# Designing against a tyrosine set among acids

## The target site and the starting design

A single tyrosine stands out on this target's surface, because the residues beside it in the chain are acids. Its aromatic ring offers a flat, greasy face, while its neighbours carry negative charge. A good partner has to satisfy both. The target is an RsiV family protein from Pseudomonas aeruginosa, and the binder is a minibinder of 93 residues. RsiV itself is best known from Bacillus, as an anti-sigma factor that responds to lysozyme.

Target sequence: MKTKEEPVVKNISADTPLPRLIIQERKETKPNPNDPKWTVEIDIEYVQLRNLGNMGVQKLINDALVADAGADKEYEAENWHYRVGSHTIKGDLLSIVSYGTYYGHGAGGAGNVITSTNLNLKTGGRVEFKDLFKSGYAETLNKLVLAELKKNGYGEFFQGLEEDQCYFFDGNYLSLCFDEYEVAPGAAGAVTVELPLSSIRSLISLNGPLAYAI

Starting binder sequence: SARPFRLYLQRDGAPLQKMTFEREDGRVRVRVRAPDGVRTLSVPADDLSPEEIARIARETIERFDLDPTEGRARDRRGRRFVFNPPDIRVRAF

Modelled complex:
């Protein structure tokens, strides 16, 4: 199994290992039980956390990552390809985006998905989009997102961000993810909008996992 | 904690409305987002089986006089496409 690590700046204490993210893979090919000319091909990348310190919280996080990727499931007659994109730690937030493609015998066609996993490193709990921000945030974020969508011709179908919006952080950007068919025709696939952190910094909750990381 | 179920209504391949289904005590609350606002319907339902989703979607489409040709759902398992919403509305040119 090949592992990939994101560099982490060590603290003053050289004896304390820093949290790090690794990529693991589940790859499997087997005959399709319903049609011998087909195979079931499973190729799943997923993130695992190491060196968190709190082993209980680390287990909660790692179990959630496995479940979100579908790495613990059985696949009977459908292909599943799942790739990790951005995966980073910002403050107390573990933030991951992933991309999946599935195809099954008898399905109407291949499906594409974008998913995100956002977990609190202190608690192991999920961090919903609304919980990143001060109350009243939506009006401002909706305006920013609409402006970005209009630049690509997708503003007509934008109907506001959800409280559980699919999102991730990467570098100095917050990315909002929209499902296939949500804001654009199916040929466009899933759509992502990037907002600079400088444009949203004032909206970040002082009581959340990003309070001191912006 | 479960992510709400979403159904993306389309007309001739173009996005039209987004339906969000949320379970409540013995009911399902449906929010329909459209350019002119959000409309909400609450209907009796014990679960969000494919059959119940289809029934609720048809009722909502009729109630709000929506005009989709199809609905697309992102199913967590297998990523199933829901069959087009009922083809009960015939448009004359």
């Amino acid at each position: 199994m090949k592992t990939k690590e994101e560099p982490v700046v060590k603290n003053i204490s050289a004896d304390t290992p820093l949290p790090r993210l690794i990529i693991q893979e589940r790859k499997e090919t087997k005959p399709n039980p319903n049609d011998p000319k087909w195979t079931v091909e499973i190729d799943i990348e997923y993130v695992q956390l190491r060196n968190l310190g709190n082993m209980g919280v680390q287990k909660l996080i790692n179990d959630a990552l496995v479940a979100d990727a579908g790495a613990d499931k059985e696949y009977e007659a459908e292909n599943w390809h799942y790739r990790v994109g951005s995966h980073t730690i910002k403050g107390d937030l573990l933030s991951i985006v992933s991309y999946g493609t599935y195809y099954g015998h008898g399905a109407g066609g291949a499906g594409n998905v974008i998913t995100s996993t956002n977990l609190n490193l202190k608690t192991g709990g999920r961090v919903e989009f609304k919980d990143l921000f001060k109350s009243g945030y939506a009006e401002t974020l909706n305006k920013l997102v609409l402006a970005e969508l209009k630049k690509n011709g997708y503003g007509e179908f934008f109907q506001g961000l959800e409280e559980d919006q699919c999102y991730f952080f990467d570098g100095n950007y917050l990315s909002l993810c929209f499902d296939e068919y949500e804001v654009a025709p199916g040929a466009a696939g899933a759509v992502t909008v990037e907002l600079p952190l400088s444009s949203i910094r004032s909206l970040i909750s002082l009581n959340g996992p990003l309070a001191y990381a912006i | 904690s479960a992510r709400p179920f979403r159904l993306y209504l389309q007309r001739d391949g173009a996005p039209l409305q987004k339906m969000t289904f949320e379970r409540e005590d013995g009911r399902v609350r449906v929010r329909v987002r459209a350019p002119d606002g959000v409309r909400t319907l609450s209907v009796p339902a014990d679960d969000l089986s494919p059959e119940e989703i289809a029934r609720i979607a048809r009722e909502t489409i009729e109630r709000f006089d929506l005009d989709p040709t199809e609905g697309r759902a992102r199913d967590r398992r297998g990523r199933r496409f829901v069959f087009n919403p009922p083809d009960i509305r015939v448009r004359a040119f």

That tyrosine is Y181 of the target, flanked by D179, E180 and E182. More acids, E162 and D164, lie nearby, and a glycine-rich loop around G108 to G111 borders the site. All structures and binding effects here are computed estimates, and only experiments could confirm them.

Each step below changes the template, meaning the best design so far. The model cannot place the starting binder on the target with any certainty, so its contacts can't be read at first.

## Strand ends and outer loops

Step 1. Problem: What happens if three scattered positions change together: P to I at position 15 in strand 2, P to T at position 35 in a loop, and R to K at position 79 in strand 6?

Solution: The triple mutant is predicted to diminish binding, so the template stays as it was. Neither version has a reliable placement, so there are no contacts to explain the drop. Isoleucine and threonine lack proline's rigid ring, while lysine keeps arginine's charge, but the three effects can't be separated.

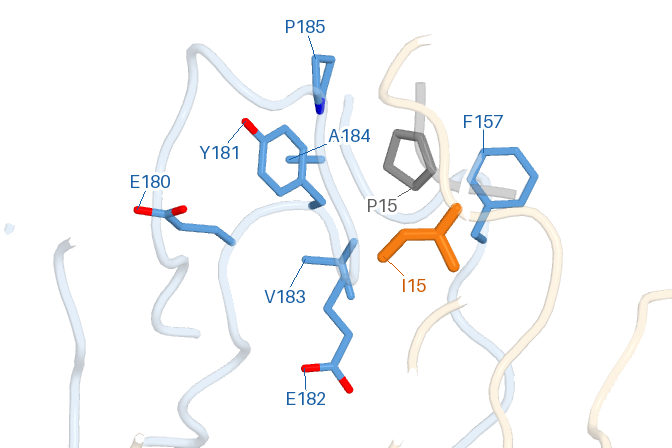
Close-up of P15I near the target's F157, Y181 and E182, with the old side chain in gray, the new one in orange and the target's residues in blue. The close-ups each come from a single predicted structure, whose polar contacts are dashed; the text follows the consensus of the predictions, so the two can differ.

Step 2. Problem: R3 sits in the loop before strand 1. What does R to G at position 3, which removes the whole charged side chain, do?

Solution: This mutation is more likely to bind, by the model, and R3G becomes the template. G3 itself makes no lasting contact with the target, so the contacts don't explain the gain. What does change is that the binder now settles into a readable position, and its interface can be followed from here.

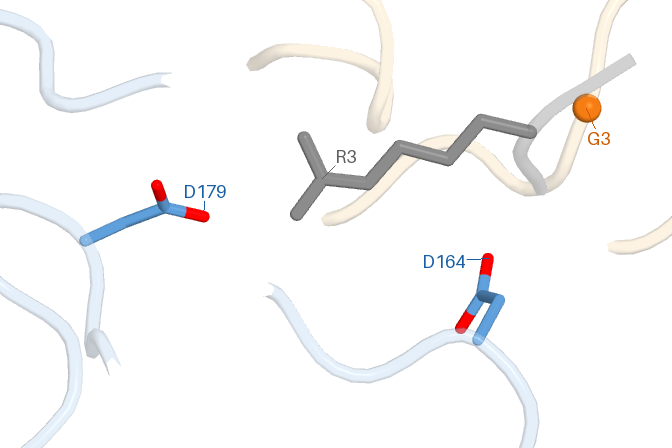
Close-up of R3G, with the target's D164 and D179.

## Basic residues on strands 5, 1 and 2

Step 3. Problem: R72 lies in strand 5. What if its charge is reversed, R to E at position 72?

Solution: The mutation is predicted to diminish binding, and the template is kept. R72 lies against the target's Y181, forms a salt bridge with E180 and hydrogen-bonds to the backbone of A110. With E72 the model finds no dependable placement. A likely reason is that a negative side chain would repel E180 where a positive one attracted it.

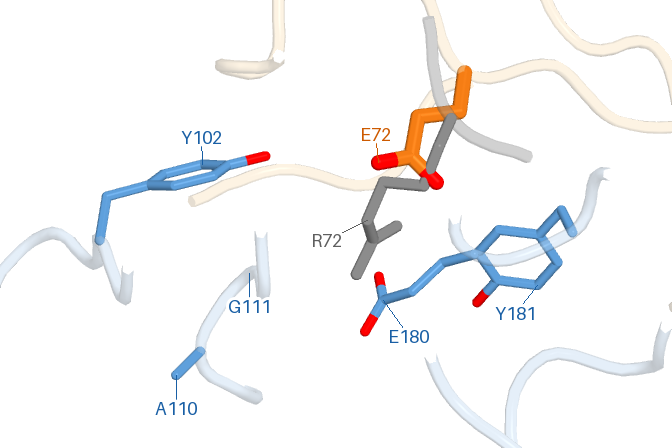
Close-up of R72E, with the target's A110, E180 and Y181.

Step 4. Problem: Can three positions change at once: R to M at position 6 in strand 1, G to A at position 13 in a loop, and R to H at position 91 in the loop near the end of the chain?

Solution: The set is much less likely to bind, by the model, and is dropped. In the template, R6 pairs with the target's D164, G13 only grazes P185 and G186, and R91 hydrogen-bonds to the backbone of A107. None of these can be traced in the mutant. Methionine has no charge to offer D164, which probably contributes, but the shares of the three changes are unknown.

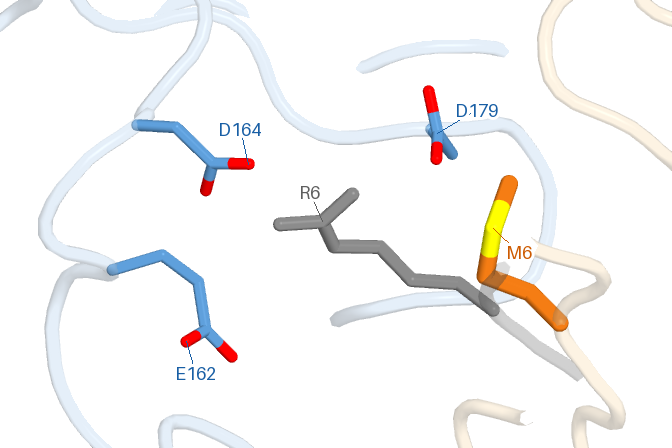
Close-up of R6M, with the target's E162, D164 and D179.

Step 5. Problem: K18 is in strand 2. Does it matter which basic residue is there, if K becomes R at position 18?

Solution: It appears to matter a great deal: K18R is predicted to diminish binding strongly, and the template is unchanged. K18 forms salt bridges with the target's E162 and E182 and rests against Q159, whereas the arginine version has no trustworthy placement. Both residues are positive, so charge does not account for the loss, and the contacts offer no other answer.

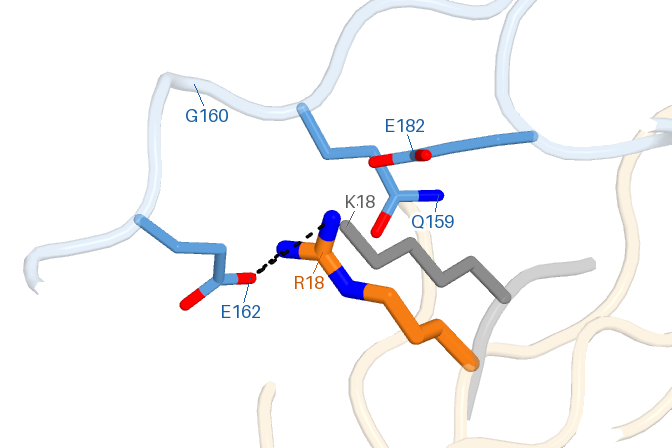
Close-up of K18R, with the target's Q159, E162 and E182.

## Strand 3, the chain end and Y8

Step 6. Problem: What follows from R to P at position 33 in strand 3, together with F to L at position 93, the last residue of the chain?

Solution: The pair is less likely to bind, by the model, so neither change is carried forward. R33 lies along the target's Q159. F93 rests against E78 and Y102, and its backbone hydrogen-bonds to K73. The mutant's contacts can't be read. Proline gives up arginine's long charged chain and leucine gives up an aromatic ring, and either loss could be responsible.

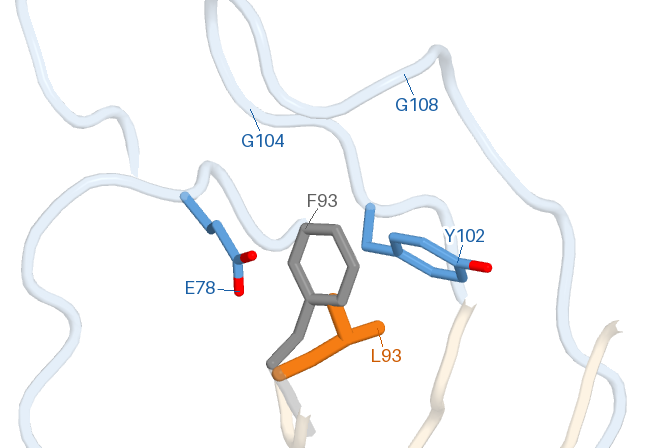
Close-up of F93L, with the target's E78 and Y102.

Step 7. Problem: Y8 sits in strand 1. What does Y to D at position 8 do, trading a large aromatic side chain for a small acid?

Solution: It is predicted to diminish binding by a wide margin, and the template keeps its tyrosine. Y8 hydrogen-bonds to the target's D179 and nestles against D179, Y181 and E182. No reliable placement survives with D8. The likeliest cause is charge, since an acid would sit among acids.

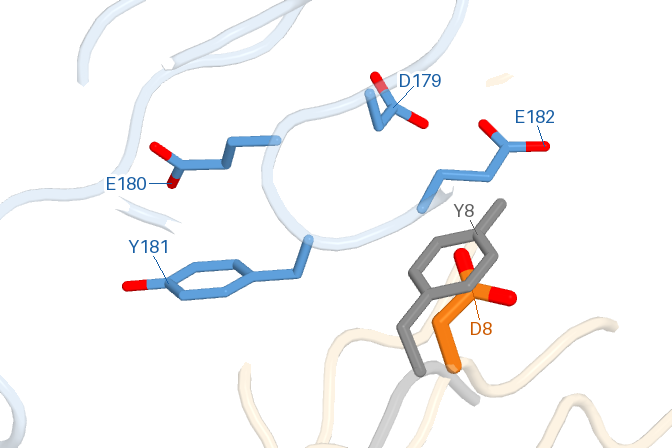
Close-up of Y8D, with the target's D179, Y181 and E182.

Step 8. Problem: Would another aromatic residue serve at this position? Here Y to W at position 8 comes with R to I at position 6, also in strand 1, and E to D at position 70 in strand 5.

Solution: The combination is far less likely to bind, by the model, and the template stands. It puts at risk Y8's contacts with D179, Y181 and E182, R6's salt bridge with D164, and E70's contact with Y181, and none can be made out afterwards. Isoleucine cannot replace arginine's charge, which may be part of the trouble. Whether tryptophan alone would be tolerated remains open.

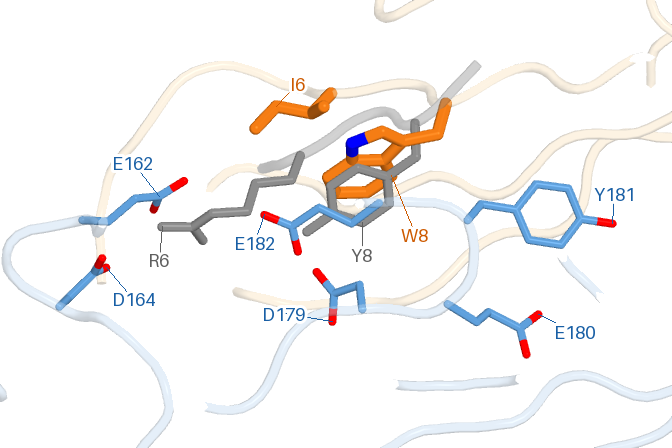
Close-up of Y8W and R6I, with the target's D164, D179, Y181 and E182.

## Arginines in the loops

Step 9. Problem: R91 is in the loop near the end of the chain. Can lysine stand in for it, R to K at position 91?

Solution: The mutation is predicted to leave binding about where it was, and the template is retained. R91's hydrogen bond to the backbone of the target's A107 disappears, and K91 merely comes near A107 and G108. Elsewhere, the binder's R74 loses its contact with V113. Since the prediction hardly moves, the hydrogen bond from R91 probably counts for little.

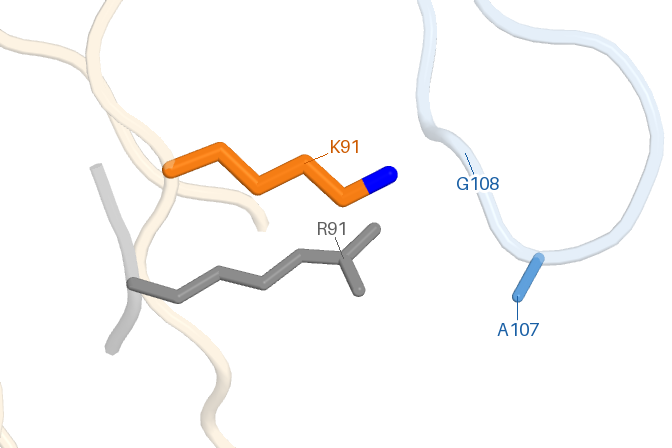
Close-up of R91K, with the target's A107 and G108.

Step 10. Problem: R76 is in the loop between strands 5 and 6. What if a bulky aromatic replaces it, R to W at position 76?

Solution: By the model, this version is less likely to bind, and it is set aside. R76 forms a salt bridge with the target's D179, while the mutant has no dependable placement to compare. Tryptophan is uncharged and cannot form that salt bridge, which is a plausible reason for the drop.

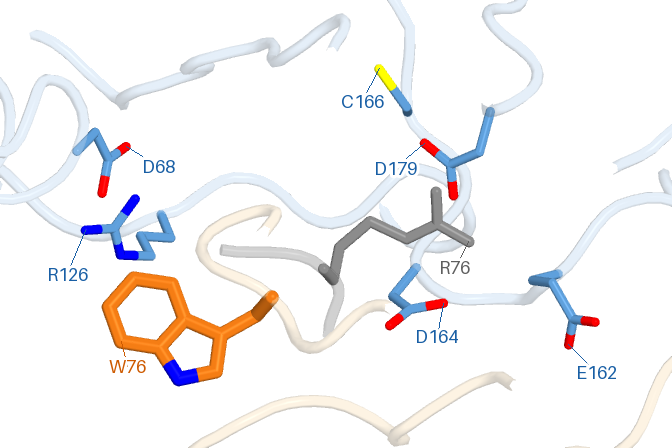
Close-up of R76W, laid onto the earlier design's pose, with the target's D164 and D179.

## Around Y181 and its acidic neighbours

Step 11. Problem: What do Q to I at position 10 in strand 1, A to V at position 57 in helix 1, and R to Q at position 80 in strand 6 do together?

Solution: The trio is predicted to boost binding and becomes the new template. The binder shifts on the target. Q10 had hydrogen-bonded to the backbone of Y181, A184 and G186, but I10 keeps only the contact with Y181's side of the site. R80 had paired with E78 and touched W80, Y102 and V113, yet it also sat close to the like-charged K73, and Q80 now just skims A110, G111 and E180. Position 57 has no lasting contact either way.

Around them, G13 gains a backbone-to-backbone hydrogen bond with G186 and P15 comes to rest on Y181, while E70, R72 and R74 each give up a contact. An oily side chain against Y181 may help, though the three mutations were never separated.

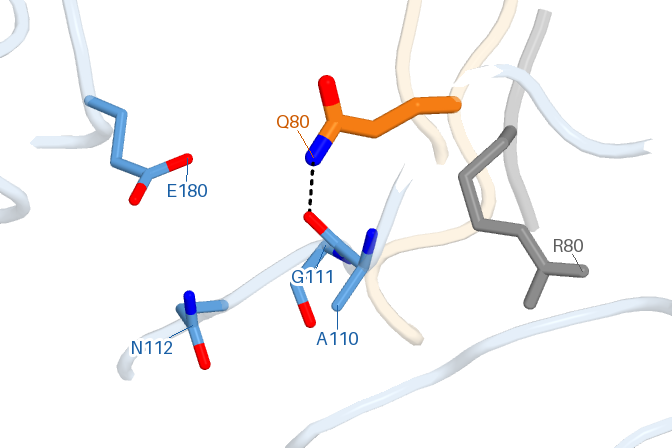
Close-up of R80Q, with the old binder laid onto the new pose, and the target's A110, G111 and E180.

Step 12. Problem: From this template, what do R to Q at position 6 in strand 1, E to L at position 22 in strand 2, and R to Y at position 74 in strand 5 do?

Solution: Together they are less likely to bind, by the model, and the template holds. R6's salt bridge with the target's D179 fades to a glancing approach by Q6. R74 gives up a salt bridge with E180 and a hydrogen bond to the backbone of N112; Y74 instead hydrogen-bonds to E180 and lies against V113. L22 only approaches D164, and Q80 gains contact with Y102. Losing two positive charges beside acids probably outweighs the new contacts.

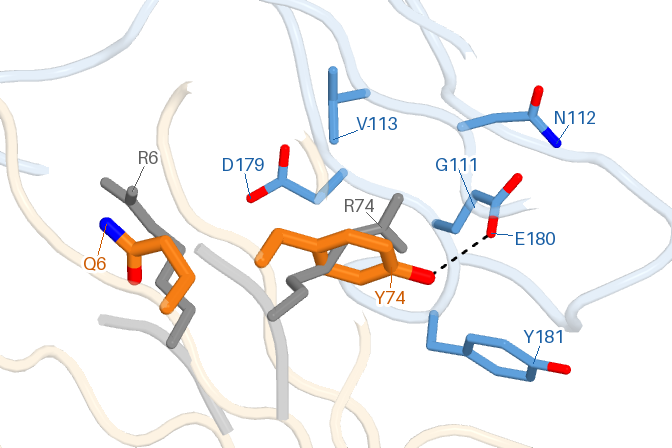
Close-up of R74Y and R6Q, with the target's V113, D179 and E180.

Step 13. Problem: What if R becomes D at position 6 in strand 1, while R becomes L at position 72 in strand 5?

Solution: The double mutant is predicted to diminish binding severely, and it is not kept. R6's salt bridge with the target's D179 turns into a clash of like charges. L72 still lies against Y181, as R72 did, and the binder's K18 loses its salt bridge with E162. Repulsion between D6 and D179 is the likelier culprit, but the pair was not split.

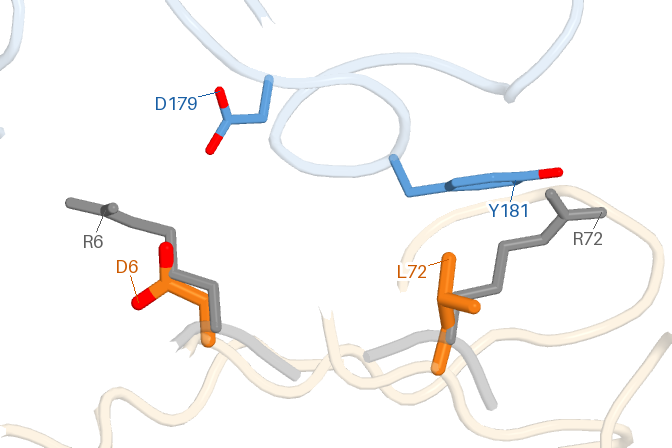
Close-up of R6D and R72L, with the target's D179 and Y181.

Step 14. Problem: Can larger or greasier side chains take over, with Y to M at position 8 in strand 1 and R to W at position 74 in strand 5?

Solution: This pair is much less likely to bind, by the model, leaving the template as it was. Y8 had its hydrogen bond to D179 and its contacts with D179, Y181 and E182; R74 had its salt bridge with E180 and its hydrogen bond to the backbone of N112. None can be read in the mutant. Neither new side chain carries a positive charge for E180, and methionine has no hydroxyl, so both may contribute.

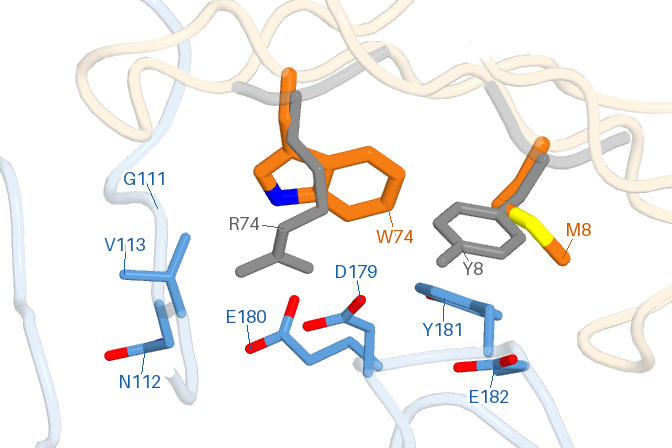
Close-up of Y8M and R74W, with the target's D179, E180 and Y181.

## Two glycine positions

Step 15. Problem: What happens when G becomes D at position 13, in the loop between strands 1 and 2, and T becomes I at position 20 in strand 2?

Solution: The pair is predicted to boost binding by a large margin, and it becomes the template. G13 had one backbone-to-backbone hydrogen bond with the target's G186. D13 keeps it and adds hydrogen bonds to Y181 and to the backbone of G186. I20 now rests against E162, where T20 had no lasting contact, and R6 gains a salt bridge with E182. Aspartate's polar side chain can form bonds that glycine has no side chain to make, which probably helps, though I20 may share the credit.

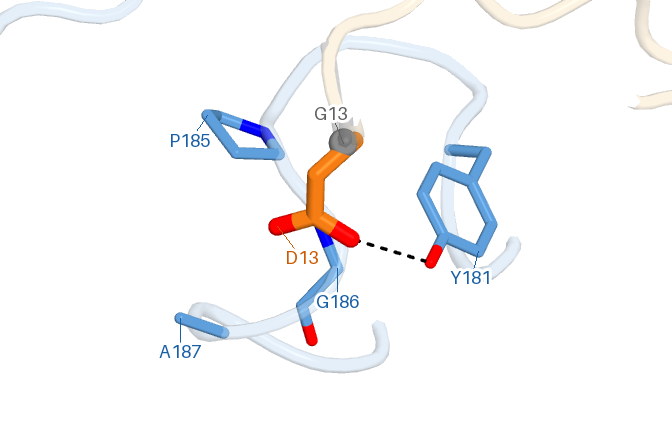
Close-up of G13D, with the target's Y181 and G186.

Step 16. Problem: G78 is in strand 6. Is there room for a ring there, G to H at position 78?

Solution: The mutation is predicted to diminish binding drastically, and the template is kept. G78 passes close to the target's Y102, G111 and V113, whereas H78 has no lasting contact and the whole binder shifts. R6 trades its salt bridges with D164 and E182 for one with D179. D13 gains a hydrogen bond to the backbone of A187, and R91 gains a salt bridge with E180. These gains evidently don't compensate, and the likely cause is histidine's bulk in a tight spot.

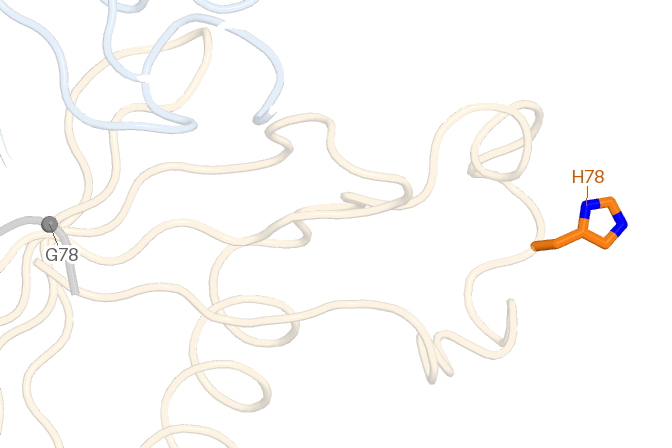
Close-up of G78H, with the old binder laid onto the new pose and no target residue near enough to be drawn.

## The final design and what this target wants

The best design is the template from step 15, carrying R3G, Q10I, G13D, T20I, A57V and R80Q. It is predicted to bind far better than the starting sequence, and the model places it with confidence.

Final binder sequence: SAGPFRLYLIRDDAPLQKMIFEREDGRVRVRVRAPDGVRTLSVPADDLSPEEIARIVRETIERFDLDPTEGRARDRRGRQFVFNPPDIRVRAF

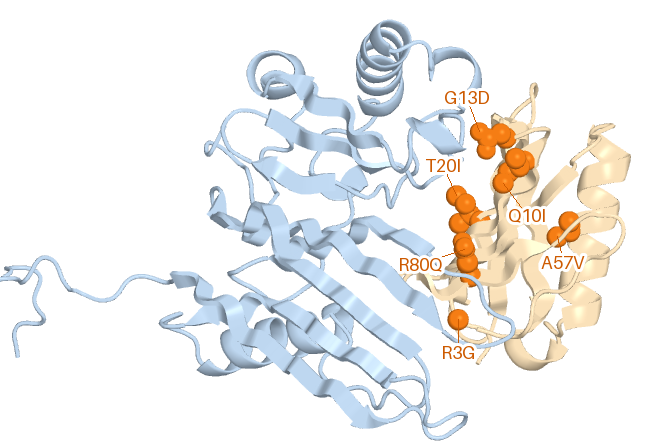
The whole final complex, with the target in pale blue, the binder in pale orange and the side chains that differ from the start as orange spheres.

The predictions favor positive charge facing the target's acids. R6 pairs with D164 and E182, K18 with E162 and E182, R33 with E162, and R74 with E180. Every replacement tried at R6 and R74 lost that charge and came in a weaker design, though always alongside other mutations. K18 seems to need lysine specifically, for reasons the contacts don't show. An acid at position 72 is disfavored, as is tryptophan at 76.

Around Y181, the predictions favor tyrosine at position 8. Aspartate fails there on its own, while tryptophan and methionine were tried only in company. Isoleucine at position 10 and aspartate at 13 look favorable, with the same caution about shared credit. Aspartate seems to suit position 13 because it reaches hydrogen-bonding partners, whereas at positions 6 and 8 it would face acids.

Not every arginine matters equally: R91 tolerates lysine, and the improved designs do without R3 and R80. Position 78 is best left as glycine. In short, the predictions favor basic side chains toward the acids, a tyrosine and an oily residue beside Y181, and small residues where space is tight. They warn against acids placed near acids, and against bulk at position 78.